Scientist: The target is a putative exodeoxyribonuclease 8 PDDEXK-like domain-containing protein from Lactobacillaceae: MLVGNYLHSHFESPAAHEAFLAEHPEIMASTGKTKGQLKKPYQVADAMIDTLEGDPEVMALYQGQKELIVTGQIGGVDWMGKLDCFADNHKYFADLKTTQDIYKRMWVDDNRSWGSFIEAYRYPLQMAVYQELVRQNYGTRSAPLIVAVSKQDPPDHEIVSIPQDLLDYWLNKVIELQPRIEAVKNGEVEPKRCERCEYCRATKRVSKIVSLYDLVS

The starting binder is a nanobody, numbered sequentially like the target: QVQLVESGGGLVQAGGSLRLSCAASGYTSSINLMGWFRQAPGKEREGVAAMYVEIEVTLYADSVKGRFTISRDKGKNTVYLQMDSLKPEDTATYYCAARTGWFSGRGTIQWGQGTQVTVSS

In silico complex, binder last:
């Protein structure tokens, strides 16, 4: 999403943000009363930036190497990820996510229940992959932290951890499903839609998932 | 159920040092943040220093940066506040606090009983 890239370039560096602005003149209004001003979604993005930068906990945590590429093999297949911010002590990495409302309940197909935007968009899967790639690249099992910011007026924000049990579950699922993904990608097997969410049943068996549900209650 | 016990308070002359300790017991695996608050008579309780214990990220109030250092003993669920270059305005009751659950304000804060620090001029 272009709005998401607007935020990421800001937190990457001033030079990265200037380059982003130069590459995307369409973020400015070109006609009417607001010509030369940011379009509304990017004005909202500025408010989100102000909210995050106004919190010393966020600023303390969002320190490290920005936009770091990590690569490796998971289940015998090459993977690449880009960390938004990898802490210098290598104990954690932060990932910036935007959403409409952090506490809004969303339907989670994986476990056929109401949960957070984090579960609904399968961000624990992404974080589990990134954690494993970091382990392969740096030899540490770094904790993923989601820095969530909302598009509400004024914006809300949270720093969210993911239970390691859930990260382990998703990593194992990637490994389990990877041979089928490669077979589909190579044209050996027709893609199939999952009529039942296997991940939902498995996540219901993990007691630590309850901690993610605290975002919704 | 987390219990916090502070120690190390006392009377010290301006420019002196003290080291506070906070030992956590009970269900300590749920603690994500430990830290120190203080409250002077007639004032609101204010944050002094905190540490995200597993990732070892520290936070300090502007008024104590460079003078106070939070640290921990990995094996004992204990955090320390080294207070150097103490000033009379540091006089307060110091409370250990632990946040369980989320990193954000959704977690539950457990408080210690407090320990008095008095800095005389």
């Amino acid at each position: 999403m272009l709005v998401g890239n607007y935020l990421h370039s800001h937190f990457e560096s001033p030079a990265a943000h200037e380059a982003f602005l130069a590459e995307h003149p369409e973020i400015m209004a070109s006609t009417g009363k607001t010509k030369g001003q940011l379009k509304k979604p990017y004005q909202v993005a500025d408010a989100m930036i102000d909210t995050l930068e106004g919190d010393p906990e966020v600023m303390a945590l969002y320190q490290g190497q920005k936009e770091l590429i990590v690569t490796g093999q998971i289940g015998g297949v090459d993977w690449m990820g880009k960390l938004d911010c990898f802490a210098d002590n290598h104990k954690y990495f932060a990932d910036l996510k935007t959403t409409q409302d952090i506490y809004k309940r969303m339907w989670v197909d994986d476990n056929r229940s109401w949960g957070s935007f984090i579960e609904a968009y399968r961000y624990p899967l992404q974080m589990a992959v990134y954690q494993e790639l970091v382990r392969q690249n740096y030899g540490t099992r770094s904790a993923p932290l989601i820095v969530a910011v909302s598009k509400q007026d004024p914006p809300d924000h949270e720093i969210v951890s993911i239970p390691q049990d859930l990260l382990d579950y998703w990593l194992n699922k990637v490994i389990e499903l990877q041979p089928r993904i490669e077979a589909v990608k190579n044209g050996e097997v027709e893609p199939k839609r999952c009529e039942r969410c296997e991940y939902c049943r498995a996540t219901k068996r993990v007691s630590k998932i309850v901690s993610l549900y605290d975002l919704v209650s | 159920q987390v219990q916090l016990v502070e120690s190390g308070g006392g009377l010290v002359q301006a420019g002196g040092s003290l080291r506070l300790s906070c030992a956590a017991s009970g269900y300590t695996s749920s603690i994500n943040l430990m830290g120190w608050f203080r409250q002077a008579p007639g004032k609101e309780r204010e944050g002094v220093a905190a540490m995200y214990v597993e990732i070892e990220v520290t936070l300090y109030a502007d008024s104590v940066k460079g003078r106070f250092t939070i640290s921990r003993d990995k094996g004992k669920n204990t955090v320390y506040l080294q207070m150097d270059s103490l000033k009379p305005e540091d006089t307060a009751t110091y409370y250990c606090a632990a946040r369980t659950g989320w990193f954000s304000g959704r977690g539950t804060i457990q408080w210690g009983q407090g320990t008095q620090v008095t800095v005389s001029s």

Where do they meet?

Colleague: The binder's CDR2 lies against the target's helical Glu57, Ala60 and Leu61 and nearby Tyr92, while CDR3 reaches strands carrying Leu145 and Ile159. The structures are computer models, and every effect on binding is a prediction drawn from them. Each variant is compared with the baseline, the best design so far.

Scientist: The binder's Tyr52 hydrogen-bonds to target Glu57 and rests on Leu61. Does changing tyrosine 52 to phenylalanine impair binding?

Colleague: No, predicted binding improves, making this the baseline. The ring touches both residues without its hydroxyl, so that hydrogen bond seems dispensable. The binder's Arg106 also gains a salt bridge to target Asp156, which may contribute.

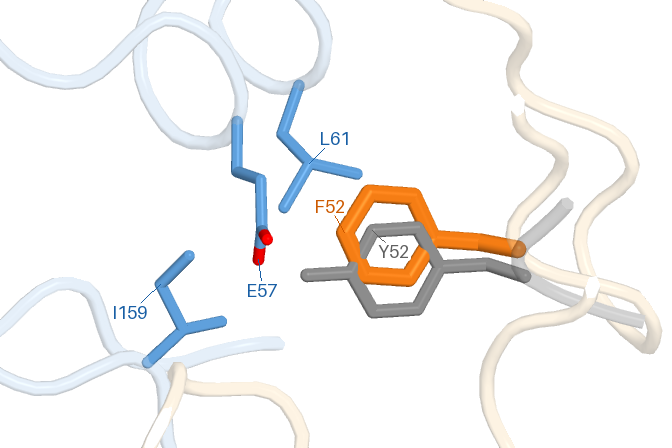
Tyrosine 52 to phenylalanine near target Glu57 and Leu61, with the old side chain gray, the new orange and the target blue. Dashes in these pictures mark polar contacts in a single prediction; the text follows the consensus of the predictions, so the two can differ.

Scientist: Summarise the consequence of leucine 59 to phenylalanine, where the leucine touches target Pro56 and Ala60.

Colleague: Reduced predicted binding, so we keep leucine. The variant has no reliable placement on the target, leaving no contacts to explain why.

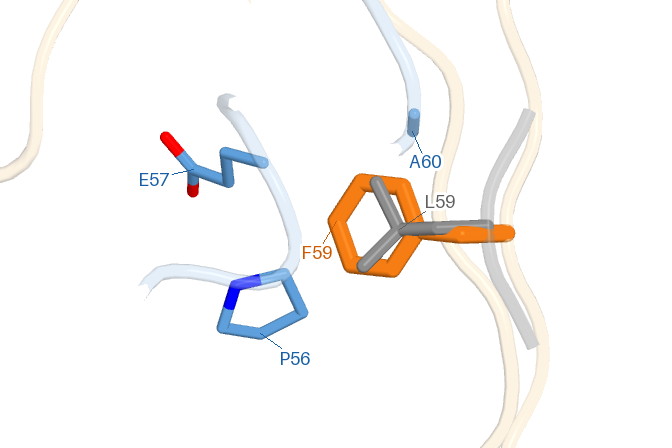
Leucine 59 to phenylalanine near target Pro56, Glu57 and Ala60.

Scientist: In CDR3, binder Phe103 covers target Leu145, Ile159 and Ser161, while Gly105 has no steady partner. Will the target be bound less tightly after phenylalanine 103 to serine and glycine 105 to arginine?

Colleague: No, more tightly in the model, and both carry forward. The binder shifts: Ser103 hydrogen-bonds to target Glu158, Arg105 forms salt bridges with Asp156 and Glu158, and Trp102 takes over target Leu145 and Ile159. The pair probably serves the acidic residues while leaving the hydrophobic ones covered.

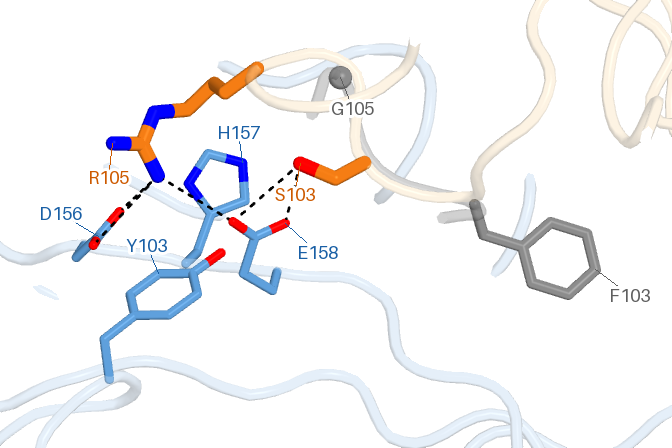
Phenylalanine 103 to serine and glycine 105 to arginine near target Asp156 and Glu158, with the old binder superimposed on the new pose.

Scientist: Binder Ser104 grazes target Glu57, and Arg106 leans on target Tyr103. Is it true that serine 104 to glutamate with arginine 106 to histidine binds more poorly?

Colleague: Yes, by prediction, so neither stays. His106 still meets the target's tyrosine, but Glu104 finds no lasting partner. Adding negative charge and removing positive charge probably suits this acidic surface badly.

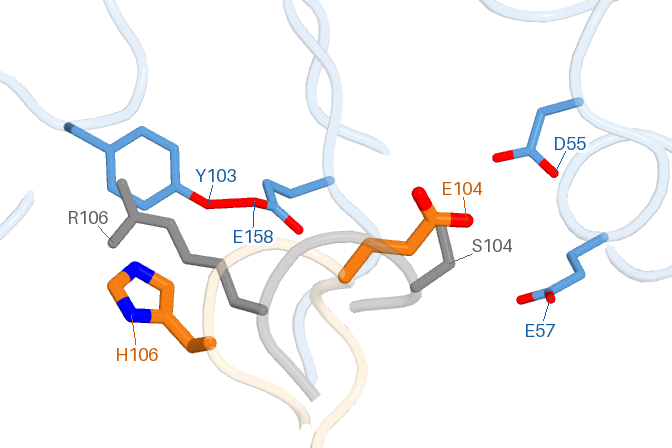
Serine 104 to glutamate and arginine 106 to histidine near target Asp55, Glu57 and Tyr103.

Scientist: Binder Val57 sits against target Ala60, Leu61 and Tyr92, and Leu59 against Pro56, Glu57 and Ala60. Do valine 57 to isoleucine, leucine 59 to proline and serine 104 to threonine impair binding?

Colleague: Yes, predicted binding falls sharply, and the baseline stands. No dependable pose emerges. Proline might distort the binder's strand, but the three effects cannot be separated.

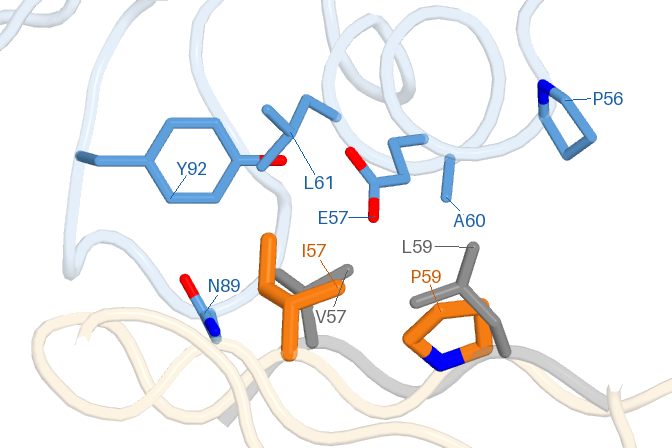
Valine 57 to isoleucine and leucine 59 to proline near target Pro56, Ala60, Leu61 and Tyr92.

Scientist: Binder Glu56 only brushes target Asn89 and Lys91. What follows from glutamate 56 to lysine, with leucine 59 to aspartate at the helix contact?

Colleague: Greatly reduced predicted binding and no settled pose, so both are dropped. Each plausibly brings like charges together: the lysine near target Lys91, the aspartate near target Glu57.

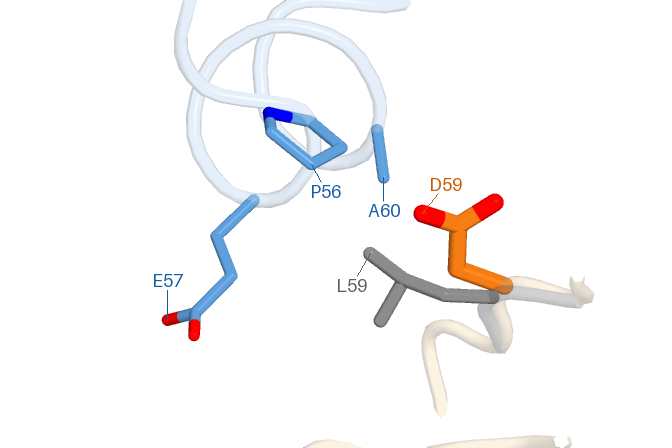
Leucine 59 to aspartate, overlaid on the earlier pose, near target Pro56, Glu57 and Ala60.

Scientist: Binder Ile55 touches target Lys91 and Tyr92, with a backbone hydrogen bond to Asn89. Trp102 covers target Leu145 and Ile159 and hydrogen-bonds to Ser161. Will binding loosen after isoleucine 55 to phenylalanine and tryptophan 102 to isoleucine?

Colleague: No, it is predicted to tighten, giving a new baseline. Phe55 keeps the backbone bond and reaches across target Tyr92, Ala143 and Leu145. Ile102 loses the hydrogen bond but retains both hydrophobic partners. Fuller coverage of this nonpolar patch may explain the pair's gain.

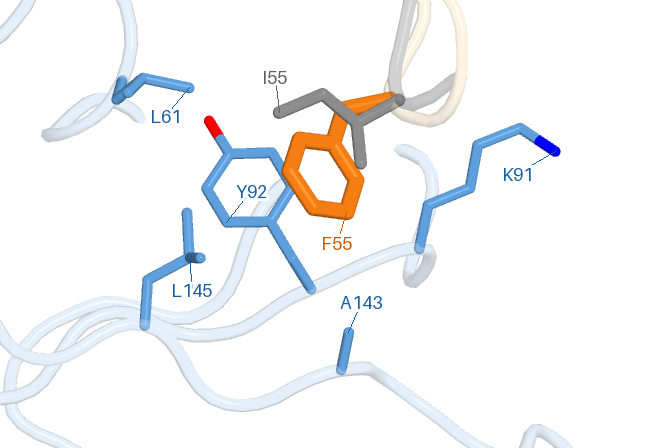
Isoleucine 55 to phenylalanine near target Tyr92, Ala143 and Leu145.

Scientist: Binder Leu33, in CDR1, scarcely reaches target Glu57. Does leucine 33 to arginine, with isoleucine 102 to threonine over target Leu145 and Ile159, bind more poorly?

Colleague: Yes, far more poorly in the prediction, and neither is kept. The pose is uncertain. Threonine may be too small and polar for that patch, or arginine may disturb the binder's own packing.

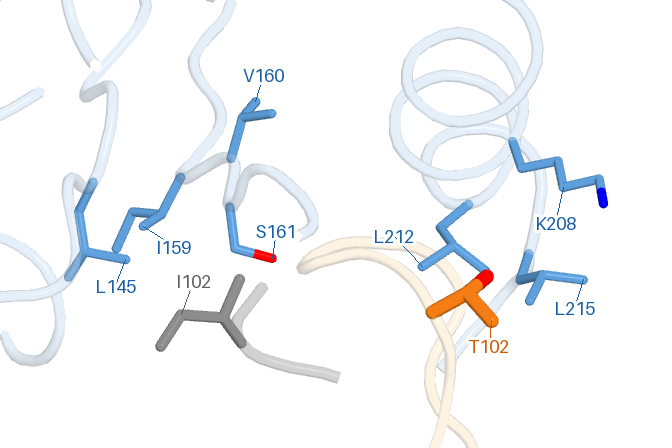
Isoleucine 102 to threonine, overlaid on the earlier pose, near target Leu145, Ile159 and Ser161.

Scientist: Binder Phe55 spans the nonpolar patch, and Arg105 engages target Tyr103, Asp156 and Glu158. Do leucine 33 to asparagine, phenylalanine 55 to proline and arginine 105 to lysine impair binding?

Colleague: Yes, severely in the model, so the baseline holds. There is no trustworthy pose. Proline removes the ring and constrains the backbone, while lysine offers fewer hydrogen bonds than arginine; any of the three could be responsible.

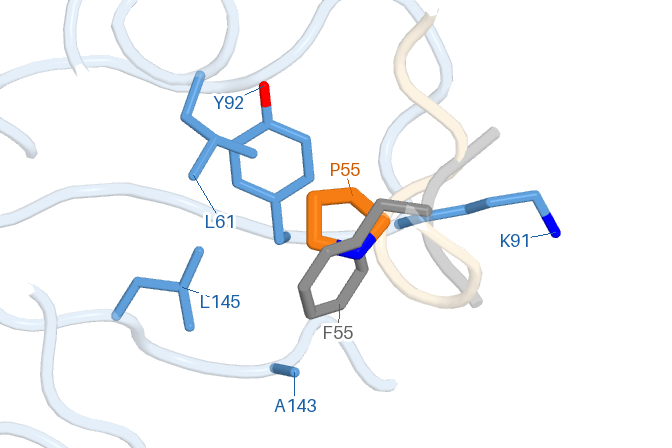
Phenylalanine 55 to proline, overlaid on the earlier pose, near target Tyr92, Ala143 and Leu145.

Scientist: Binder Asn32 has no steady contact, Leu59 now touches target Pro56 and Glu57, and Ser104 still grazes Glu57. Summarise asparagine 32 to tryptophan, leucine 59 to phenylalanine and serine 104 to lysine.

Colleague: Enhanced predicted binding, and all three join the baseline. Trp32 meets target Ser161, Phe59 adds Ala60 to its helix contacts, and Lys104 lies along target Glu57 and forms a salt bridge with Asp55. Phe59 hurt when introduced alone earlier, so its effect apparently depends on the surrounding residues.

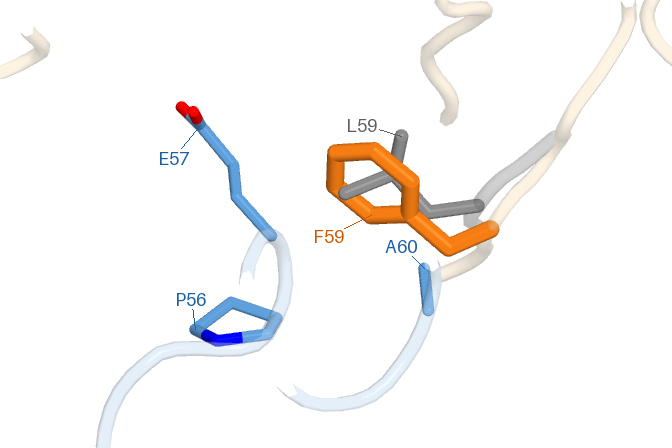
Leucine 59 to phenylalanine near target Pro56, Glu57 and Ala60.

Scientist: Binder Phe52 rests on target Glu57 and Leu61, and Ile102 now touches Leu145, Ile159, Val160 and Ser161. Will binding loosen after leucine 33 to glutamine, phenylalanine 52 to leucine and isoleucine 102 to aspartate?

Colleague: Yes, it is predicted to be much looser, and all are discarded. No convincing pose is found. Burying aspartate against hydrophobic residues is a likely cost, though the other replacements may matter too.

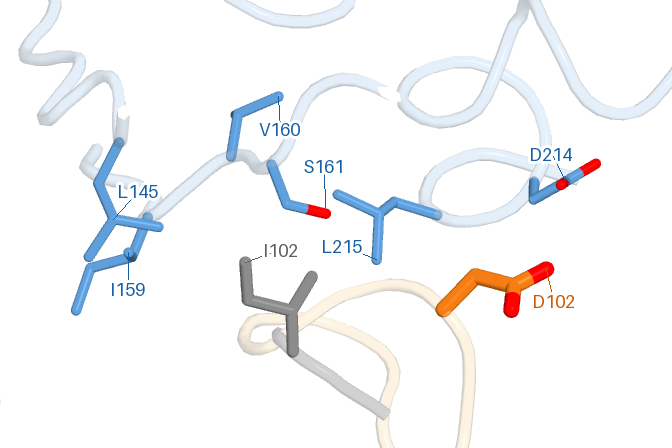
Isoleucine 102 to aspartate, overlaid on the earlier pose, near target Leu145, Ile159 and Val160.

Scientist: Is it true that phenylalanine 55 to isoleucine alone, replacing the ring on target Tyr92, Ala143 and Leu145, binds more poorly?

Colleague: Yes, predicted binding is far weaker, so phenylalanine stays. Ile55 keeps the backbone bond and touches target Lys91 and Tyr92, but misses Ala143 and Leu145. Elsewhere, binder Arg99 loses its salt bridge to target Glu57, and Ile102 slips off Ile159 despite gaining other contacts. The ring's reach seems to help seat both loops.

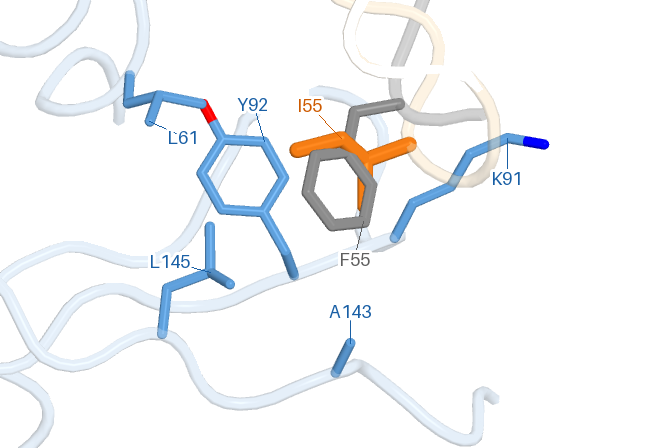
Phenylalanine 55 to isoleucine near target Lys91, Tyr92, Ala143 and Leu145.

Scientist: Binder Val57 and Phe59 share target Ala60, with Leu61 and Tyr92 on the valine's side and Pro56 and Glu57 on the ring's. Do valine 57 to isoleucine and phenylalanine 59 to glutamate impair binding?

Colleague: Yes, heavily by prediction, and we retain neither. The pose is unresolved. Glutamate probably repels target Glu57, as aspartate may have. Isoleucine's own effect remains unknown.

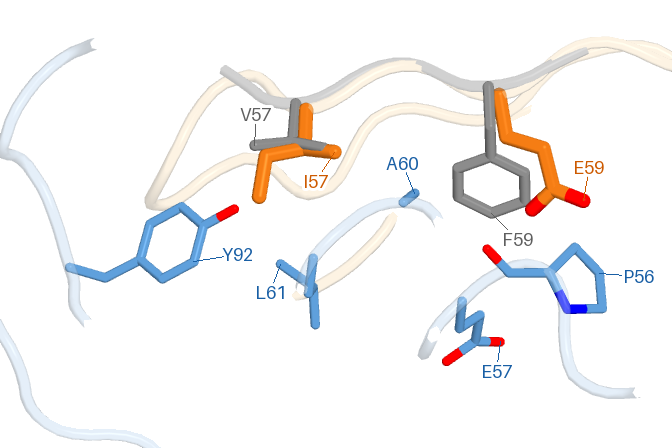
Valine 57 to isoleucine and phenylalanine 59 to glutamate, overlaid on the earlier pose, near target Glu57, Ala60 and Leu61.

Scientist: What about phenylalanine 59 to leucine at the helix, with lysine 104 to serine, where the lysine pairs with target Asp55?

Colleague: Much reduced predicted binding, leaving the baseline unchanged. Leu59 misses target Pro56, and Ser104 hydrogen-bonds to the target's Ile159 backbone instead of reaching Asp55. The ring and salt bridge together appear to be worth more. Trp32 is still present, so it seems insufficient by itself.

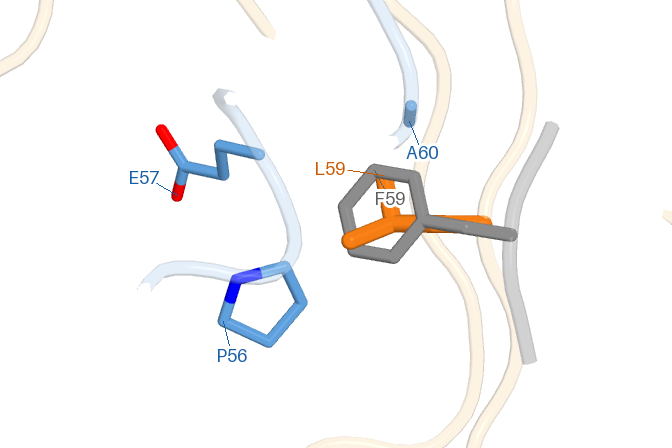
Phenylalanine 59 to leucine near target Pro56, Glu57 and Ala60.

Scientist: Binder Arg105 touches target Tyr103 and pairs with Asp156, and Leu33 remains marginal at Glu57. Will binding loosen after leucine 33 to isoleucine and arginine 105 to leucine?

Colleague: Yes, considerably in the model, so both are set aside. Ile33 touches target Glu57 and Leu105 lies on His157, Glu158 and Ile159, but the Asp156 salt bridge is gone. Nonpolar contact probably cannot replace charge pairing here, although position 33 may share the blame.

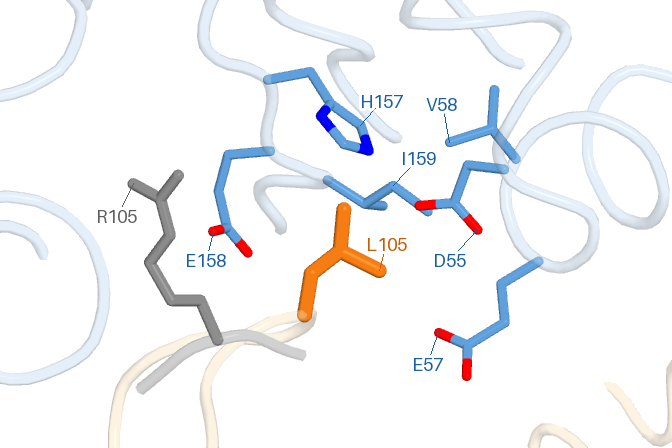
Arginine 105 to leucine near target His157, Glu158 and Ile159, with the old binder superimposed on the new pose.

Scientist: Which design is best overall?

Colleague: The baseline that gained Trp32, Phe59 and Lys104, with a confidently modelled interface and far better predicted binding than the start: QVQLVESGGGLVQAGGSLRLSCAASGYTSSIWLMGWFRQAPGKEREGVAAMFVEFEVTFYADSVKGRFTISRDKGKNTVYLQMDSLKPEDTATYYCAARTGISKRRGTIQWGQGTQVTVSS

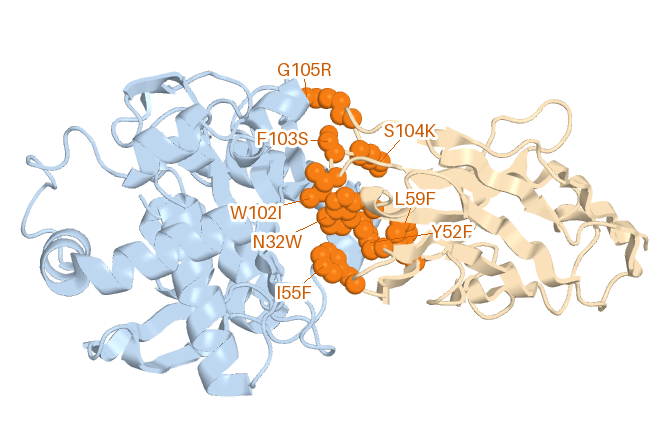
The final complex, with the target pale blue, the binder pale orange and side chains differing from the start as orange spheres.

Scientist: What does this target want from a binder?

Colleague: The predictions favor hydrophobic coverage bordered by positive charge. In CDR2, they favor Phe52 and Val57 on target Leu61, and Phe55 across target Tyr92, Ala143 and Leu145, the last well supported by its lone reversal. Phe59 suits the helix in the final context.

In CDR3, they favor hydrophobic Ile102 over target Leu145 and Ile159, and small, polar Ser103 at target Glu158. Binder Arg99, Lys104 and Arg105 pair with target Glu57, Asp55 and Asp156 respectively.

They disfavor a smaller side chain at binder position 55 and, judging only from combined replacements, acids at 59 or 104, polar residues at 102, prolines in CDR2, and replacing Leu33 or Arg105.